# Side-chain requirements for a nanobody against DOPA 4,5-dioxygenase

A surface that mixes hydrophobic, polar and charged groups poses a double problem: a binder must cover the nonpolar side chains while giving any polar groups it buries a replacement for water. The site considered here, on DOPA 4,5-dioxygenase from a Vibrio bacterium, is such a surface, formed by β-strands, nearby loops and part of a helix. The binder is a nanobody (VHH) of 113 residues.

Target sequence, possibly one domain of the protein: MSLTSKIVHAERRYSVKEHEVKKRRLTISQHHKPNRHIMFHAHVYFPLKNIAQAEELKNRINAERRDVLTVFPLNMGLVGPHKMPMFEVHFANDDKGFTQWLNQARGDFPVLIHPIGDNDLIDHTEHAVWLGRELGVFEDKLS

Starting nanobody: DVQLVESGGGLVQPGGSLRLSCAASESSISNYDMAWYRQGPGEQRELVAVISPKDNTAYADSVKGRFTISRDNAKNMVYLLMSNLRPEDTAVYYCNRIKGGPWGQGTQVTVSS

Predicted complex (target, then binder):
Amino acid sequence: MSLTSKIVHAERRYSVKEHEVKKRRLTISQHHKPNRHIMFHAHVYFPLKNIAQAEELKNRINAERRDVLTVFPLNMGLVGPHKMPMFEVHFANDDKGFTQWLNQARGDFPVLIHPIGDNDLIDHTEHAVWLGRELGVFEDKLS
Amino acid sequence: DVQLVESGGGLVQPGGSLRLSCAASESSISNYDMAWYRQGPGEQRELVAVISPKDNTAYADSVKGRFTISRDNAKNMVYLLMSNLRPEDTAVYYCNRIKGGPWGQGTQVTVSS
């Protein structure tokens, strides 16, 4: 099962109670067009003592994974909901195995992968996949 | 702050084509992922196409093979060429950076059978 399929299946594990409430309120709505997410962010976390290794991985992604959309510079401080310094990679669906490649290349760096949807909190929690240690995010910065 | 103005929408018959334009001003867009979104009546805004600074692209399944996103960094423009249009493509179309600032007015596309 691909990582993209795992992300979709995580959505389907959402609470039965919340589904039932939404069913009562949404049964008359027009929701016949489910859309798969087309864009994902990967956040590669690193300790400040490992900046050189993080930079090397970032450069390796640029060199070996021309199929990603954008690779961003390292953030040395904490930004947004992120609990460690990180750099960001934007990529489309995982047809070419980027997430598997990243899991092998990251060493001990934790990685958060999440879709770009319409709710940042859900994207970073219920629809997120962690590679390595699961750090979590500062959820109050997403709501 | 970048300002984005969408244009090129209109009324078209099914099977027709339209080319949308997104003119950016105040700041260059050349270093950003740019995207087209759409919002149909009573629907949530959805991402339909994205283009990276290096012209890598991705599309929603519903528009793959029919829509083409492109950019012209020298003119600070993003485009969406829409072909083989269908009634379900009816929406207000917006451009923006991924996770960008405020939405513009958009441009209405109506595909009428």

Residues are numbered sequentially along each chain, with no antibody numbering scheme. All structures and binding changes are computed, reflecting how a model scores each predicted interface, and none is measured. Every variant is made from, and compared with, the baseline, meaning the best design up to that point. Substitutions are always in the nanobody.

## Y59W

Y59, in CDR2, only grazes target I38. Exchanging it for tryptophan is predicted to destabilize the complex, and the starting design remains the baseline. The variant has no reliable docked position, so its contacts cannot be read. The larger indole ring may be hard to accommodate at this edge of the interface.

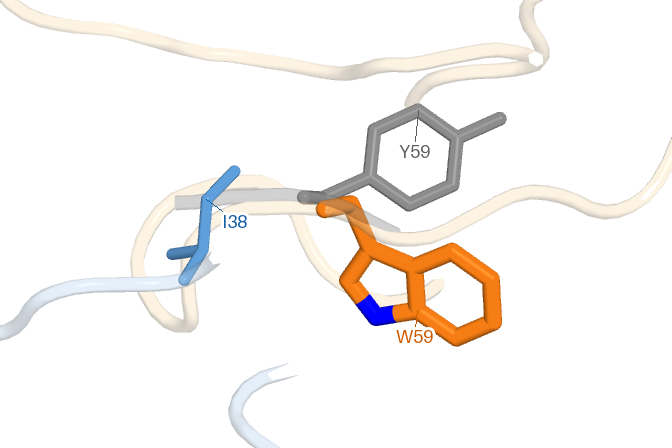
Y59W beside target I38, with the old side chain in gray, the new one in orange and target residues in blue. Here and below, any dashes link polar atoms that lie close in one sampled model; the text counts only contacts that most of the models share.

## K99R

In CDR3, K99 lies against target I116 and forms a salt bridge with target D120. With arginine here, computed binding goes down, and lysine is retained. The model cannot place the variant with confidence. Since the positive charge is conserved, shape is the likely issue: a broad guanidinium group may fit less well than lysine's compact amine.

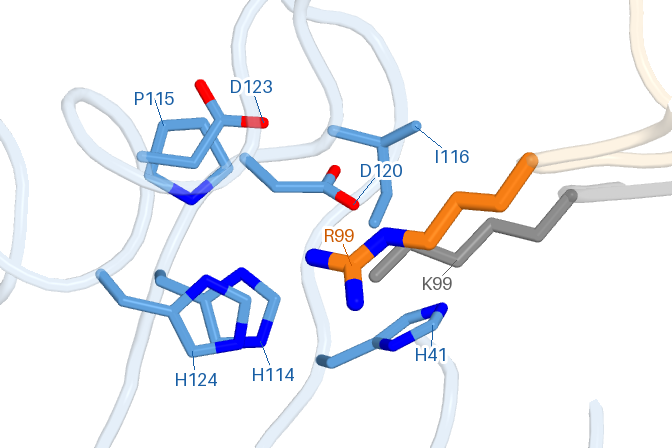
K99R with the surrounding target residues, including I116, D120 and D123.

## S52A

S52, in CDR2, rests on target L69 and hydrogen-bonds to its backbone. The alanine variant scores above the baseline and takes its place. A52 keeps the packing against L69 without the hydrogen bond, and the nanobody shifts on the target. A methyl group plausibly suits the leucine better than a hydroxyl does, although the gain could also come from the adjusted pose.

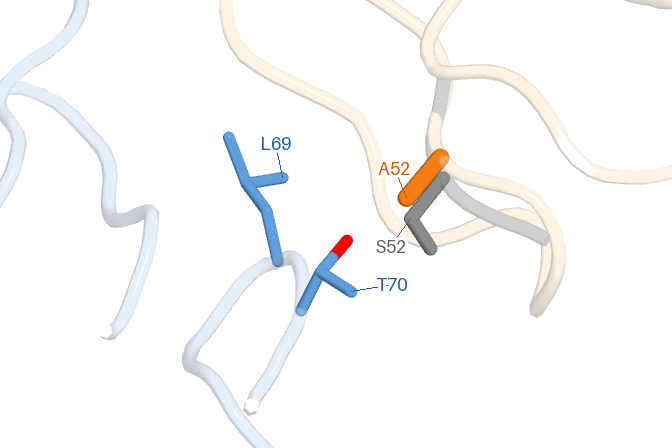
S52A next to target L69 and T70.

## D33N

The CDR1 residue D33 hydrogen-bonds to target T70 and H90, both on strands. Converting it to asparagine is predicted to destabilize the complex severely, so the S52A baseline stands. No dependable pose emerges. Asparagine is nearly the same size as aspartate but loses the charge and trades an acceptor oxygen for a donor, suggesting that these partners favor a carboxylate.

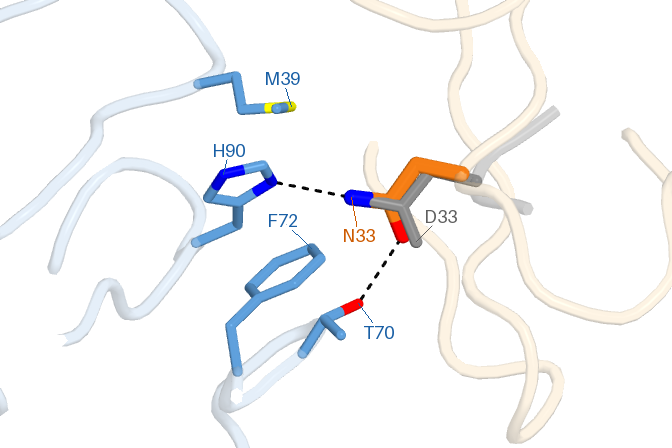
D33N facing target T70 and H90, with M39 and F72 nearby.

## A58M

A58, in CDR2, makes marginal contact with target I38 and A92. Computed binding falls sharply with methionine, and the substitution is dropped. The docking becomes uncertain, perhaps because the space between these residues cannot take a long side chain, even a hydrophobic one.

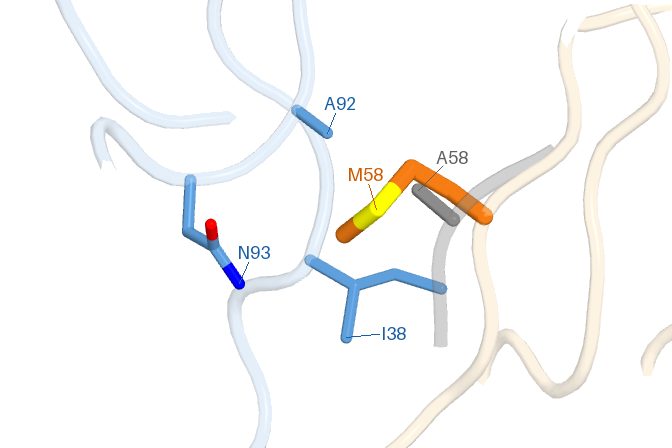
A58M near target I38, A92 and N93.

## P53T

P53, also in CDR2, brushes target T70. Its threonine variant scores below the baseline and is not kept. T53 makes no consistent contact with the target. So light a contact hardly explains the loss, and proline may serve mainly to restrain the loop's backbone.

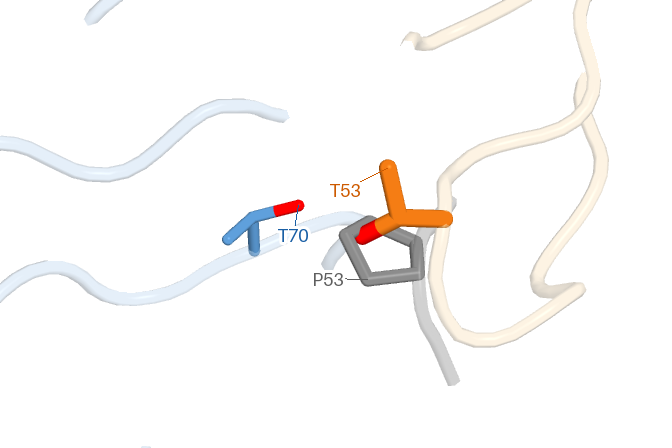
P53T alongside target T70.

## V50W/A52Q/N56R

These substitutions all fall in CDR2. In the baseline, V50 lightly touches target M39 and L69, A52 sits on L69, and N56 hydrogen-bonds to the backbone of target R66 and V68. Together they send computed binding steeply down, leaving the baseline unchanged. The variant cannot be positioned reliably. Each new side chain is larger, so crowding is a reasonable inference, but the loss cannot be assigned to any one of them.

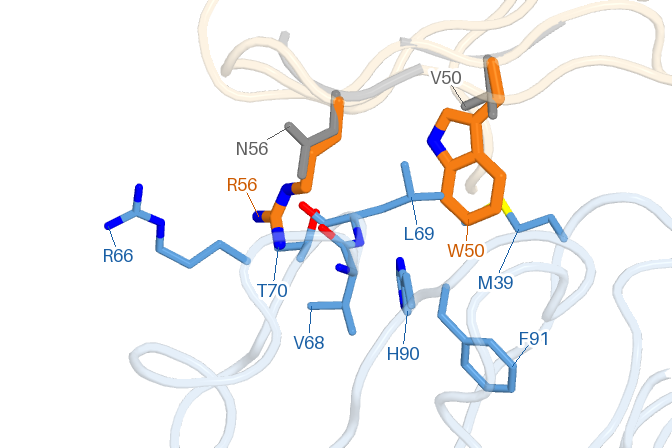
N56R and V50W, laid onto the earlier design's pose, among target residues including M39, R66, V68 and L69.

## D33E

Here D33, the hydrogen-bond partner of target T70 and H90, is lengthened by a methylene group. The change is predicted to stabilize the complex greatly, and S52A/D33E becomes the baseline. E33 preserves the bonds to both partners and also packs against H90. Taken with D33N, this suggests that the carboxylate matters and that a longer tether presents it better while adding contact with the histidine.

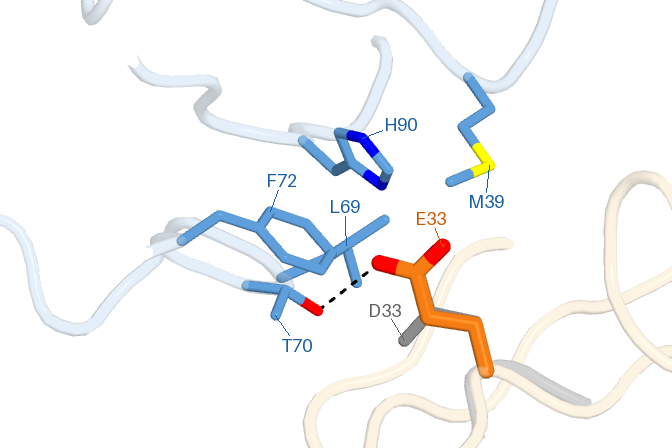
D33E with target T70 and H90, flanked by M39, L69 and F72.

## A52L

A52, which lies against target L69, is enlarged to leucine. This variant scores far below the baseline, and alanine stays. No trustworthy arrangement of the complex is found. Hydrophobicity alone is evidently insufficient, and the branched side chain probably needs more room than L69 leaves.

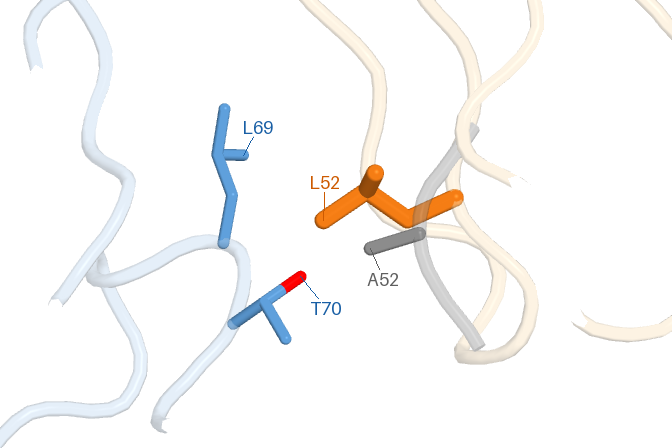
A52L beside target L69 and T70.

## E33T/N56D/I98S

E33 bonds to target T70 and H90, N56 bonds to the backbone of target R66 and V68 while resting on L69, and I98 in CDR3 covers target M39. Replacing all three is predicted to destabilize the complex markedly, and none is carried forward. The pose is left unresolved. Threonine removes the carboxylate, aspartate lacks asparagine's donor group, and serine gives up hydrophobic bulk. Any or all of these could be responsible.

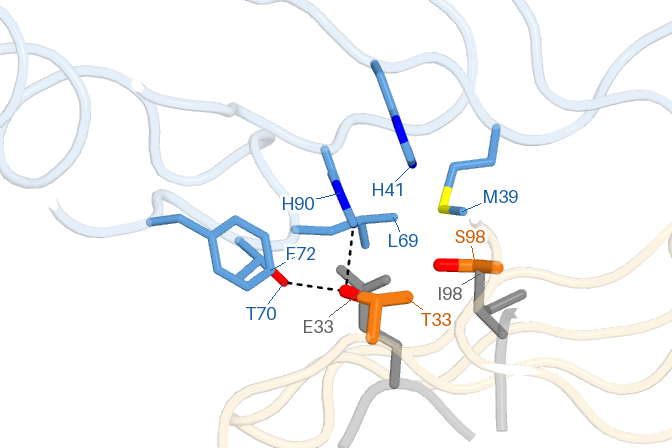
E33T and I98S amid target residues including M39, T70 and H90.

## D55G/Y59L/G100Y

Neither D55 in CDR2 nor G100 in CDR3 contacts the target consistently, and Y59 just reaches target I38. Computed binding goes up with the three substitutions, and all enter the baseline. G55 and Y100 still lack persistent contacts, while L59 touches I38 as lightly as tyrosine did. The contacts therefore do not explain the gain. An effect on loop conformation is possible, but no substitution can be credited individually.

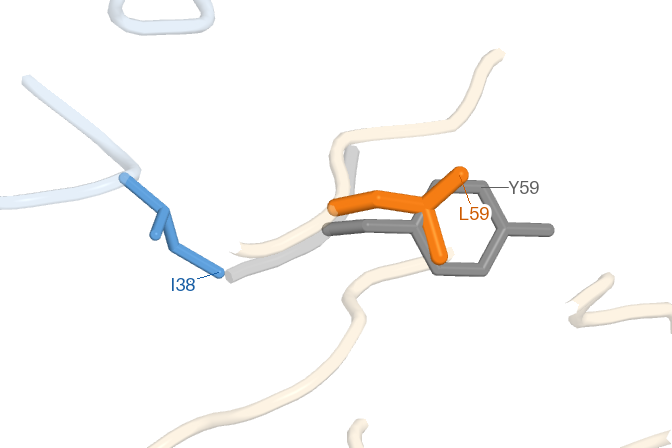
Y59L next to target I38.

## E33P

Proline replaces E33, which bonds to target T70 and H90 and packs on the histidine. The result scores well below the baseline, and glutamate is retained. The model settles on no convincing pose. Proline offers no side-chain hydrogen bonds and constrains the backbone, either of which could disrupt this part of the interface.

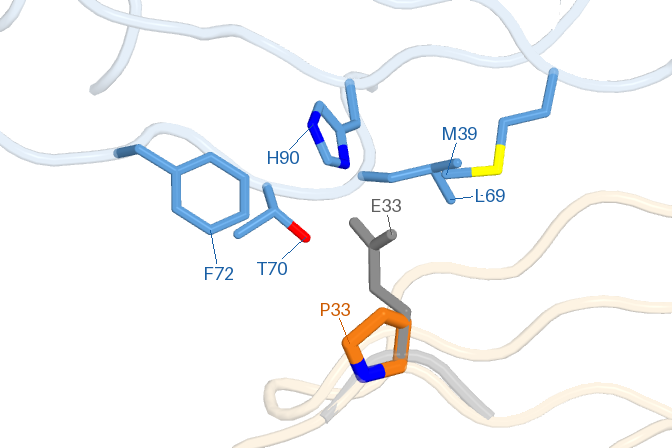
E33P, laid onto the earlier design's pose, near target T70 and H90.

## A52Y

Tyrosine is substituted for A52, the residue seated on target L69. A large drop in computed binding follows, so the baseline holds. As with leucine, the nanobody's placement is uncertain. Alanine outperforms serine, and every variant with a larger residue here fares much worse, which points to a tight space suited to a small nonpolar group.

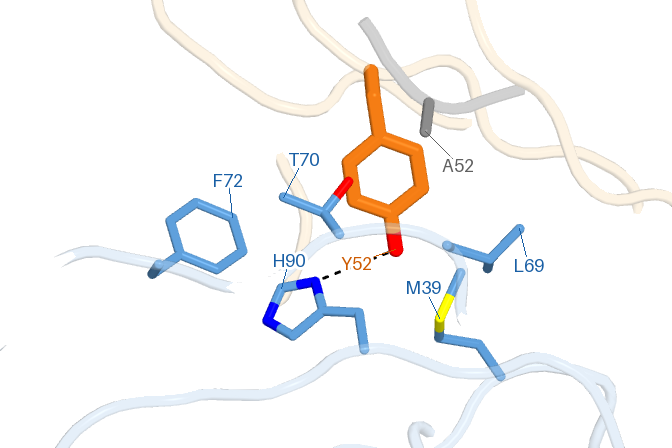
A52Y with target L69, T70 and neighboring strand residues.

## V50T

In the current baseline, V50 packs against target M39. Threonine, of almost the same shape, is predicted to destabilize the complex substantially and is not adopted. T50 only skims target I38, M39 and L69, and nanobody K64 no longer lies near the like-charged target R36. A hydroxyl among these hydrophobic side chains probably sheds water without gaining a partner, a cost that any relief of charge repulsion does not offset.

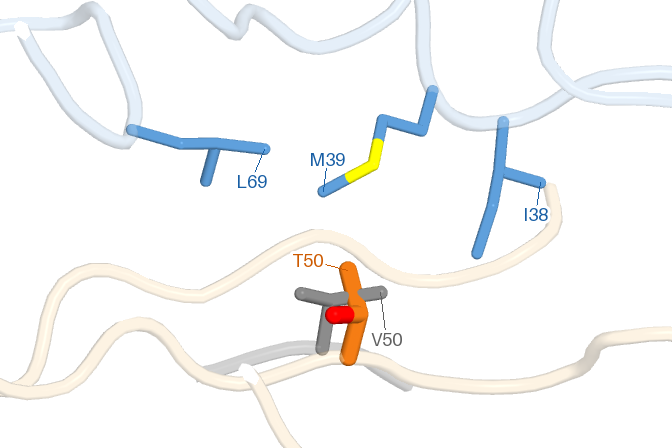
V50T among target I38, M39 and L69.

## E33Y/T57Q/L59T

E33 engages target T70 and H90, while in CDR2, T57 grazes target L69 and L59 grazes target I38. The combined variant scores far below the baseline and is set aside. Y33 still hydrogen-bonds to T70 and H90 and packs against M39, L69 and H90, while Q57 and T59 keep their predecessors' faint contacts. However, A52 loses its packing on L69, and K64 moves away from target R36. The ring may displace CDR2, or the missing charge may matter, though the other substitutions could contribute. Broader contact at one position does not guarantee better predicted binding.

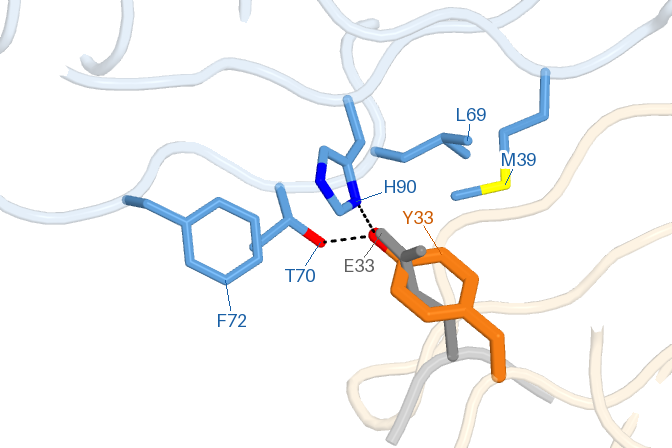
E33Y against target M39, L69, T70 and H90.

## The final design

The best design overall is D33E/S52A/D55G/Y59L/G100Y. It scores far above the starting nanobody, and its interface is predicted with confidence.

Final sequence: DVQLVESGGGLVQPGGSLRLSCAASESSISNYEMAWYRQGPGEQRELVAVIAPKGNTALADSVKGRFTISRDNAKNMVYLLMSNLRPEDTAVYYCNRIKYGPWGQGTQVTVSS

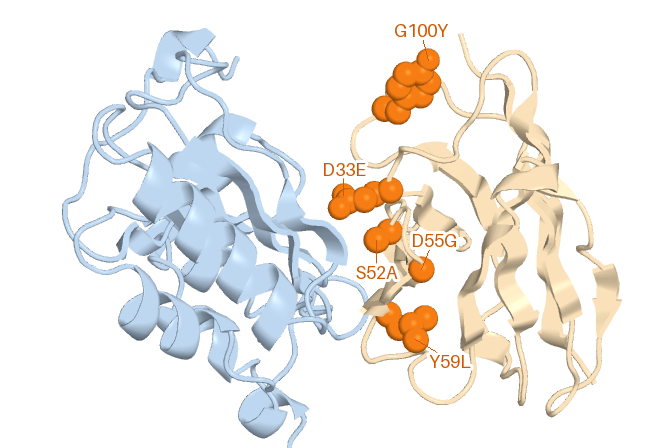
The final complex, with the target in pale blue, the nanobody in pale orange and side chains that differ from the start as orange spheres.

## What the target asks of a binder

The predictions favor a carboxylate at nanobody position 33, with glutamate preferred for reaching target T70 and H90. Around it they favor closely fitted nonpolar side chains: valine at 50 against target M39, alanine at 52 against target L69, and alanine at 58, which in the final model packs on target L69 and A92. Lysine at 99 lies on target I116, bonds to the backbone of G117 and pairs with D120. Proline is preferred to threonine at 53, possibly for loop shape.

Other contacts in the final model are not tested individually. Nanobody I98 covers target M39, N56 bonds to the backbone of target R66 and V68, and framework L47 meets target I38. Framework D61 forms a salt bridge with target R36, despite the like charge of K64 nearby.

The predictions disfavor losing the carboxylate at 33, adding bulk at 52 or 58, and placing a hydroxyl at 50. To a lesser degree, they also disfavor tryptophan at 59 and arginine at 99.